A nanobody for a bacterial sulfurtransferase, one substitution at a time

The target was a sulfurtransferase from a Chloroflexota bacterium, possibly a single domain of it. Enzymes of this family move sulfur atoms from one molecule to another. Every structure and every binding outcome described here was computed; none was measured.

Target sequence: MVVGYDAEGGHHAARLWLALRRFGHDRMAVMEGGIQKWIAEGRSLETGDRSLDTPAVFTPRPRERVVASKADVLAAVRSGDPWLLDVRRDAEFTGAENRAARGGHIPGAVNIPWKDALKEDWTLRDADELEDFYTNAGFGPETSTITYCQAGVRAAFTHLVLTALGHDDVRTYDGSWEEWGNDPAVPIITGRS

The site combined several kinds of surface. One part was a helix carrying Thr135, Asn136 and Ala137, which ran into a loop from Gly138 to Thr143. Beside it lay Trp83 and Val110, both on strands, with Gly80 and Gly108 in nearby loops. Acidic residues, among them Glu131, Asp132 and Glu142, gave one side a negative character.

The binder was a nanobody, a single antibody domain that reaches its target mostly through three loops, CDR1, CDR2 and CDR3. In the starting model, CDR2 lay along the helix and Trp83, CDR1 met the helix end, and CDR3 sat by the acidic side. Some framework residues, including Leu47 and Tyr61, also touched the target.

Starting nanobody: QVQLQESGGGLVQPGGSLRLSCAASGDISRFYVLGWYRQSPGKQRELVATIAKDGTLKHVYSVKGRFTISRENAKNAWYLQMNSLKPEDTGVYYCHALLSRRDESWGQGTQVTVSS

The two are predicted to dock like this:
């Protein structure tokens, strides 16, 4: 499987894996290896018929193909493309909870909390179920997507899930709400819109 | 193959309203995403609004508060209500549907012209 990473020879992908484990530490014991194995083996586990022989080829990728800047997000706000995916909790999205100068979400963003990819036992939902779940919200395999959260960590998890499901163009806005919510020059939306 | 047909385009003065309709030849309750796109003169086609199967709405920022997308599954149709129209809204409007995870259909387009 080839997973999105920066041009530094894959260090970004390894950091994303480590960050995902740290983020859900108290629950990761149940699904330890489950998320990492599922993503590392690609989509083979999701269909049962797909091969695991996609090479574990280390392929450096430019940072601009897996990371989005604030400027990229501003352009997406104006054009509606890529789609913006806010993986925070509902209360963060609406602005009821706020850890920046301003609370809310990026205009045009759709809210799907990162945990919605998981069962109650913290294992990943079935791949066909996840594909329908994201597609039902507008994120089909050919939809260009930028994920974001508070600090980029939860967004990286959803980025990897979408990549493992075969989505062609996914990037993470690593500045996330820490950058956007503290910048008075960018637009925000509060509430559910 | 699902066919999509737009209607409701035309010439309108700034500040006016239009309602676009998209009629589908198939059961739209099964479609993943219903949408409207537009292409202004000299520009690339851009998203205007979508309504997803789960009811999730998306509007591009420039039309938020002015345009509303809606659907009528019983009529196999969806709509774009366009209010407070501006000259920059001029363009060809296309309806679009994501029929399955990798299958989509487009309408032929309807002209909207906002001019005094």
């Amino acid at each position: 499987m080839v997973v999105g990473y920066d041009a530094e020879g894959g260090h970004h992908a390894a950091r994303l894996w480590l960050a995902l484990r740290r983020f859900g530490h108290d629950r990761m014991a149940v699904m330890e290896g489950g998320i990492q194995k599922w993503i590392a083996e690609g989509r083979s586990l999701e269909t049962g018929d797909r091969s695991l022989d996609t090479p574990a080829v280390f392929t450096p990728r430019p940072r601009e193909r897996v990371v989005a800047s604030k400027a990229d997000v501003l352009a997406a706000v104006r054009s509606g493309d890529p789609w913006l995916l806010d993986v925070r909790r509902d209360a963060e999205f609406t602005g009821a909870e706020n850890r920046a100068a301003r609370g809310g979400h990026i205009p045009g963003a759709v809210n799907i909390p990162w945990k919605d990819a998981l069962k109650e036992d913290w294992t990943l939902r079935d791949a066909d179920e996840l594909e329908d779940f994201y597609t039902n919200a507008g994120f089909g395999p050919e939809t260009s997507t930028i994920t974001y959260c508070q600090a980029g960590v939860r967004a990286a998890f959803t980025h990897l899930v979408l990549t493992a499901l075969g989505h062609d163009d996914v990037r993470t806005y690593d500045g996330s709400w820490e950058e956007w919510g503290n910048d008075p020059a960018v637009p925000i939306i509060t509430g559910r819109s | 193959q699902v066919q999509l047909q737009e209607s409701g385009g035309g010439l309108v003065q700034p500040g006016g309203s239009l309602r676009l309709s998209c009629a589908a030849s198939g059961d739209i309750s099964r479609f993943y995403v219903l949408g409207w796109y537009r292409q202004s003169p000299g520009k690339q086609r851009e998203l205007v609004a979508t309504i997803a199967k789960d009811g999730t709405l998306k509007h591009v920022y420039s039309v938020k508060g002015r345009f509303t997308i809606s659907r009528e599954n019983a009529k196999n149709a969806w709509y774009l209500q366009m209010n407070s129209l501006k000259p920059e809204d001029t363009g060809v409007y296309y309806c679009h549907a994501l029929l399955s995870r990798r299958d989509e259909s487009w309408g032929q387009g309807t002209q909207v012209t906002v001019s005094s």

The starting nanobody was the first current lead. The first design carried R102L, in CDR3. Arg102 of the binder had rested against Pro141 of the target. The substitution was predicted to be strongly damaging, and the current lead stayed as it was. The model gave no trustworthy placement for Leu102. The lost contact was a modest one that leucine might have kept, so the contacts did not explain so large a fall.

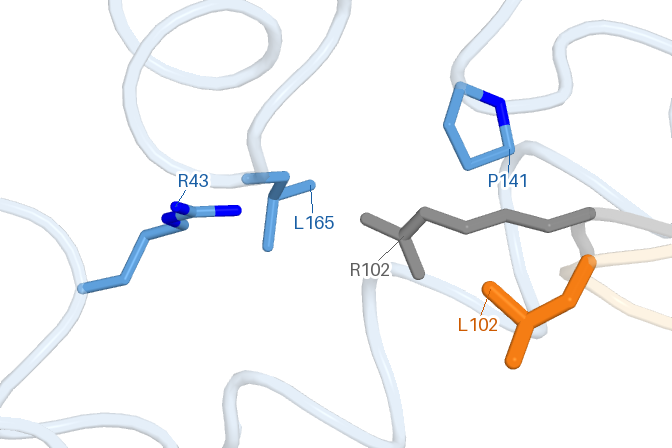
R102L, with the old side chain in gray, the new one in orange and the target's Arg43, Pro141 and Leu165 in blue. In every panel, a dashed line is a polar contact in that particular model; the discussion ignores those that don't recur across predictions.

The next design moved one residue back in CDR3, with R101Y. Arg101 had formed salt bridges with the target's Glu131 and Asp132, and had also lain against Glu131 and Pro141. Here too the prediction was strongly damaging, and the starting nanobody remained the lead. No reliable position emerged for Tyr101. A likely reason was charge: tyrosine is neutral at ordinary pH and could not replace arginine's salt bridges.

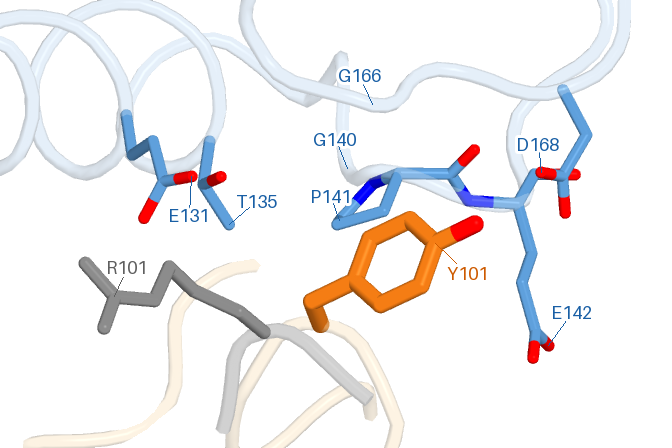
R101Y, shown with target residues including Glu131, Pro141, Glu142 and Asp168.

D54E came next, in CDR2. Asp54 had paired backbone to backbone with the target's Asn136, and it also touched Asn136 and Ala137. This small change was expected to be badly damaging, so Asp54 was kept. The interface could not be modelled with confidence around Glu54. Glutamate has the same charge as aspartate but is longer, so the extra length may have been hard to fit against the helix.

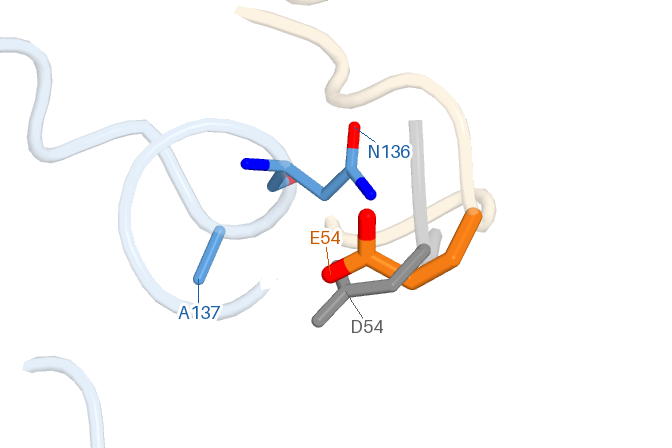
D54E beside Asn136 and Ala137 of the target.

The neighboring residue was then altered, as K53L. Lys53 had also made a backbone-to-backbone hydrogen bond with Asn136, and its side chain lay against the same residue. The computed outcome was a large loss, and the lead did not change. Leu53 had no dependable pose. Leucine gives up lysine's positive charge, which may have mattered, but the contacts did not settle it, since the hydrogen bond came from the backbone.

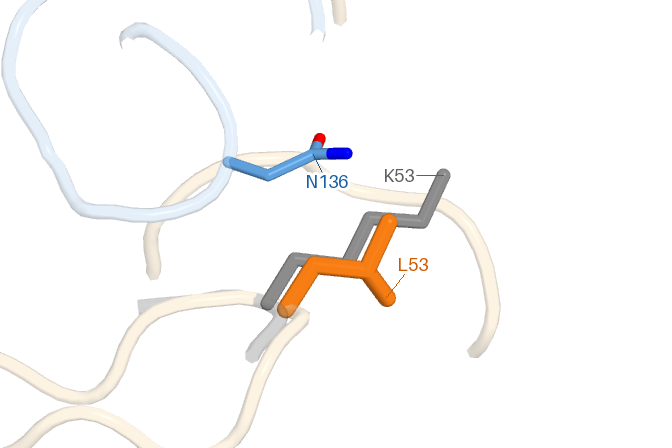
K53L at the target's Asn136.

Position 54 was visited again with D54N. The residue being replaced was still Asp54, with its backbone pairing to Asn136 and its contacts with Asn136 and Ala137. This substitution was predicted to be advantageous, by a plain margin, and the design carrying it became the current lead. Asn54 kept all of those contacts. Elsewhere, Tyr32 lost its hydrogen bond to Asp132 and its contact with Asn136 but met Gly140, Val33 reached Trp83, and the Lys58 side chain now hydrogen-bonded to the backbone of Gly80 instead of Gly108. Asparagine is nearly the same size as aspartate without the negative charge, which probably suited this spot better.

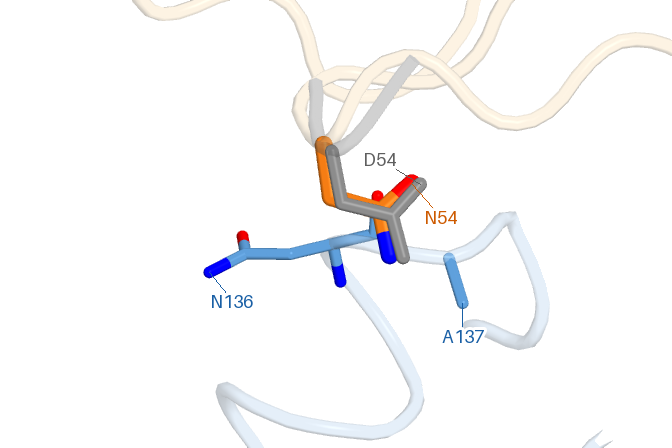
D54N with the target's Asn136 and Ala137.

With Asn54 in place, the next substitution was Y32L, in CDR1. Tyr32 had been lying against Thr135 and Gly140 of the target. The change was predicted to be severely damaging and was not carried forward. No firm pose was found for Leu32. Leucine lacks both the aromatic ring and the polar hydroxyl of tyrosine, and a purely greasy side chain may have been a poor match here.

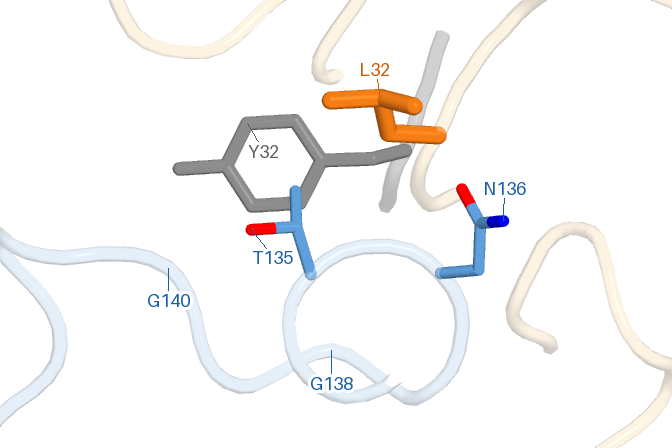
Y32L near Thr135, Asn136, Gly138 and Gly140 of the target.

R102L was then tried a second time, now on the lead containing Asn54. In this setting Arg102 touched Glu142 of the target and formed a salt bridge with it. The substitution was predicted to be tolerated, with about the same standing as the lead, and Arg102 was retained. Leu102 made no lasting contact with the target, while Tyr32 gained one with Gly138. The salt bridge apparently added little overall. Why the same substitution had looked so harmful on the starting nanobody was not clear from the contacts.

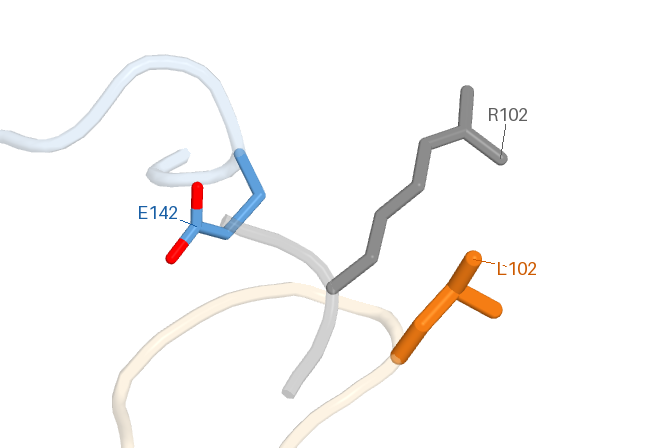
R102L beside Glu142 of the target.

Attention returned to CDR1 with Y32R. Tyr32 still lay against Thr135 and Gly140. The prediction was advantageous, again plainly so, and the design with both Asn54 and Arg32 became the current lead. Arg32 kept the contact with Thr135 but not the one with Gly140, so the contact list did not account for the gain. Arginine's positive charge, close to the acidic Glu131 and Asp132, may have contributed.

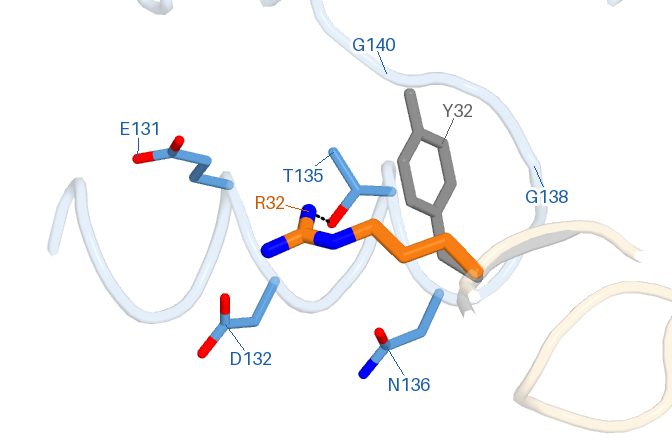
Y32R among target residues including Glu131, Asp132, Thr135 and Gly138.

The following design carried L98S, at the start of CDR3. Leu98 had made only marginal contact with Glu142 of the target. In the model this substitution was advantageous, a clear improvement, and Ser98 joined Asn54 and Arg32 in the current lead. Ser98 itself had no stable contact with the target. Around it, Arg32 gained contact with Gly138 and the backbone of Arg101 hydrogen-bonded to Glu142, while Lys58 lost its packing against Gly80. Small, polar serine was probably more at ease than greasy leucine near a charged glutamate.

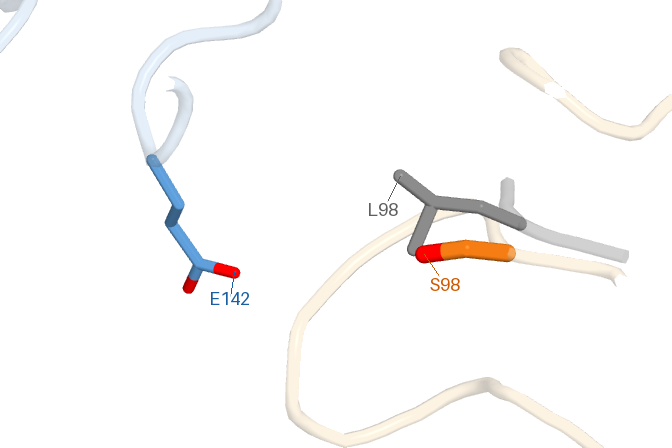
L98S near the target's Glu142.

T56S came next, in CDR2, where Thr56 had packed against Val110 of the target. The change was predicted to be tolerated, leaving the design level with the current lead, and Thr56 stayed. Ser56 touched Val110 and Ala137 only lightly, and Lys58 picked up a contact with Gly108. Serine lacks threonine's methyl group, which could explain the weaker touch on Val110, but the overall cost appeared negligible.

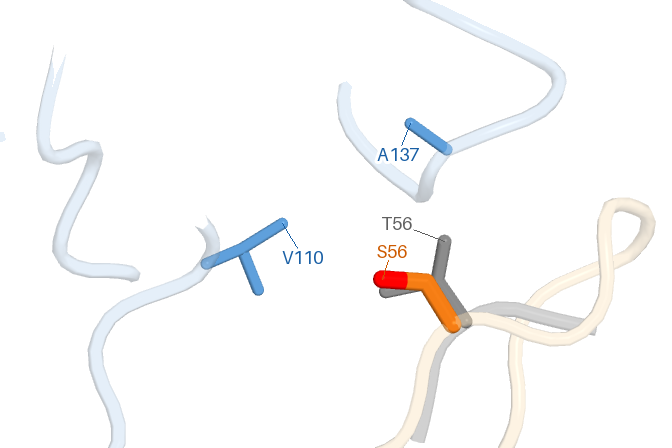
T56S with Val110 and Ala137 of the target.

R101Y was also repeated, this time on the lead with Asn54, Arg32 and Ser98. Arg101 now lay against Glu142, and its backbone hydrogen-bonded to that same residue. Once more the substitution was predicted to be highly damaging, and Arg101 remained. Tyr101 could not be placed with confidence. As before, losing a positive charge beside an acidic residue was a plausible cause.

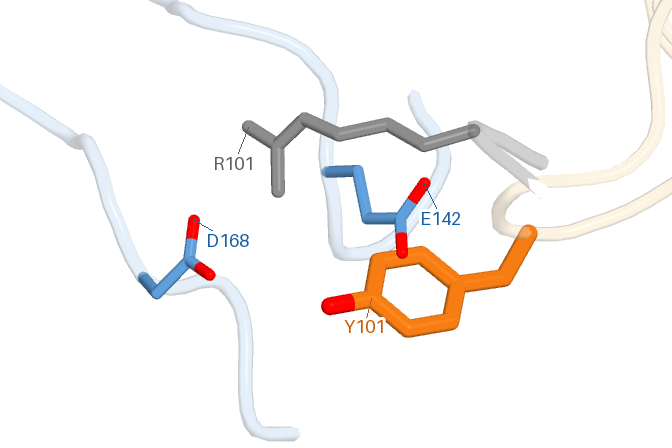
R101Y at Glu142 and Asp168 of the target.

In CDR2, the next substitution was A52Y. Ala52 had packed against Ala137 on the target's helix. The outcome was computed to be heavily damaging, and the lead was unchanged. There was no credible pose for Tyr52. Tyrosine is far bulkier than alanine, and there was probably too little room for it where two small residues met.

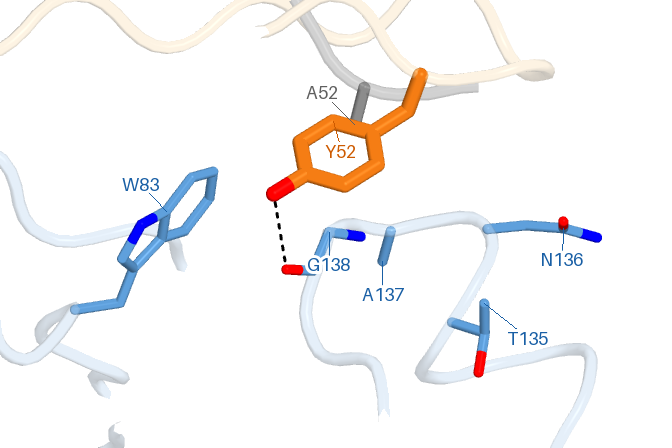
A52Y against target residues including Trp83, Asn136 and Ala137.

R32K tested one positive charge in place of another. Arg32 by now touched Thr135 and Gly138, and its side chain hydrogen-bonded to the backbone of Gly138 and to Thr143. The swap was nonetheless predicted to be greatly damaging, and Arg32 was kept. Lys32 retained only the contact with Thr135. Lys58 regained packing against Gly80, but the backbone hydrogen bond from Arg101 to Glu142 disappeared. Charge alone was evidently not enough; arginine's larger head group, able to form several hydrogen bonds, likely mattered too.

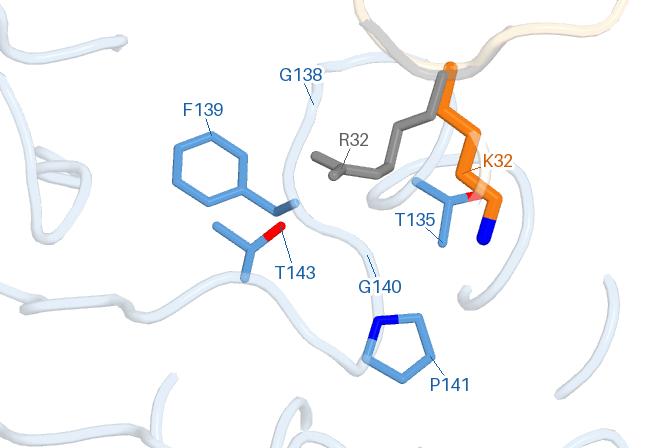
R32K among target residues including Thr135, Gly138 and Thr143.

K58F followed, at the end of CDR2. The Lys58 side chain had hydrogen-bonded to the backbone of Gly80 and packed against Trp83. The prediction was again strongly damaging, so Lys58 stayed. The model offered no convincing position for Phe58. Phenylalanine's side chain is aromatic, like that of Trp83, but it cannot form the hydrogen bond that lysine made, and that loss may have weighed more.

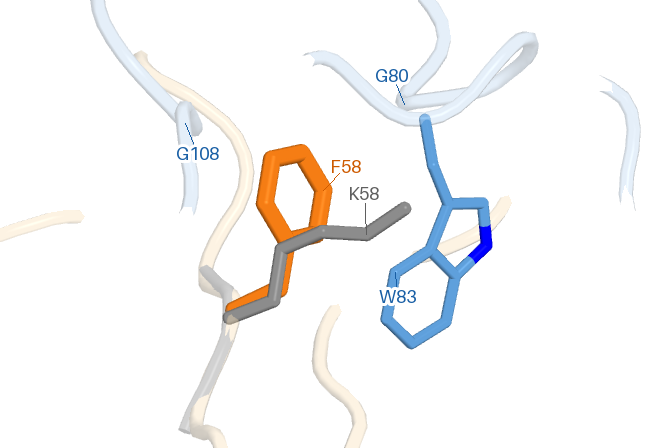
K58F with Gly80, Trp83 and Gly108 of the target.

V33F, in CDR1, replaced a residue that had packed against Trp83 and Gly138 of the target. It was predicted to be very damaging, and the current lead held. Phe33 had no settled pose. Phenylalanine is greasy like valine but considerably larger, so size was the likelier problem.

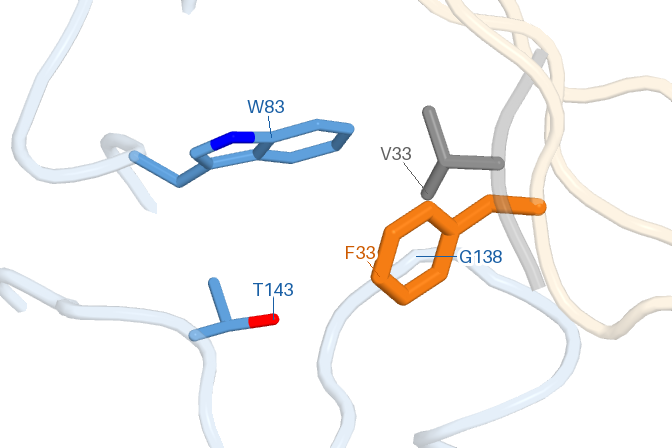
V33F beside Trp83, Gly138 and Thr143 of the target.

The overall best was therefore the starting nanobody with D54N + Y32R + L98S, predicted to be far better than the start.

Best nanobody: QVQLQESGGGLVQPGGSLRLSCAASGDISRFRVLGWYRQSPGKQRELVATIAKNGTLKHVYSVKGRFTISRENAKNAWYLQMNSLKPEDTGVYYCHASLSRRDESWGQGTQVTVSS

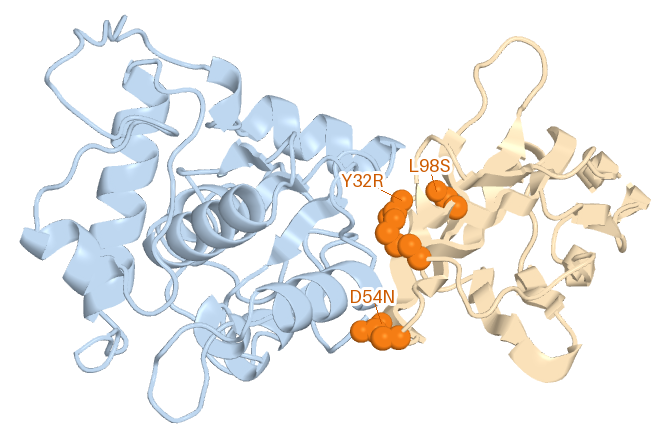
The whole final complex, target in pale blue and binder in pale orange, with the side chains that differ from the start as orange spheres.

What did this target want from a binder? The predictions favored a CDR2 that lay close to the helix, with Lys53 and Asn54 pairing through their backbones with Asn136. Position 54 preferred a neutral, compact side chain: asparagine improved on aspartate, and the longer glutamate fared badly. Position 52 favored something small next to Ala137, and position 33 a modest greasy residue against Trp83 and Gly138. Lysine was favored at 58, where it could both hydrogen-bond to the Gly80 backbone and pack on Trp83. At 53 lysine outdid leucine, for reasons less certain.

Toward the acidic side, the predictions favored arginine at 32 and 101. At 32, neither leucine in place of tyrosine nor lysine in place of arginine did well. Position 98 preferred small, polar serine to leucine. Position 56 accepted threonine or serine, while 102 gave mixed signals, with leucine harmful on the starting nanobody and neutral once Asn54 was present. The main things to avoid were bulky aromatics in the tight spots at 33 and 52, and the loss of arginine at 101.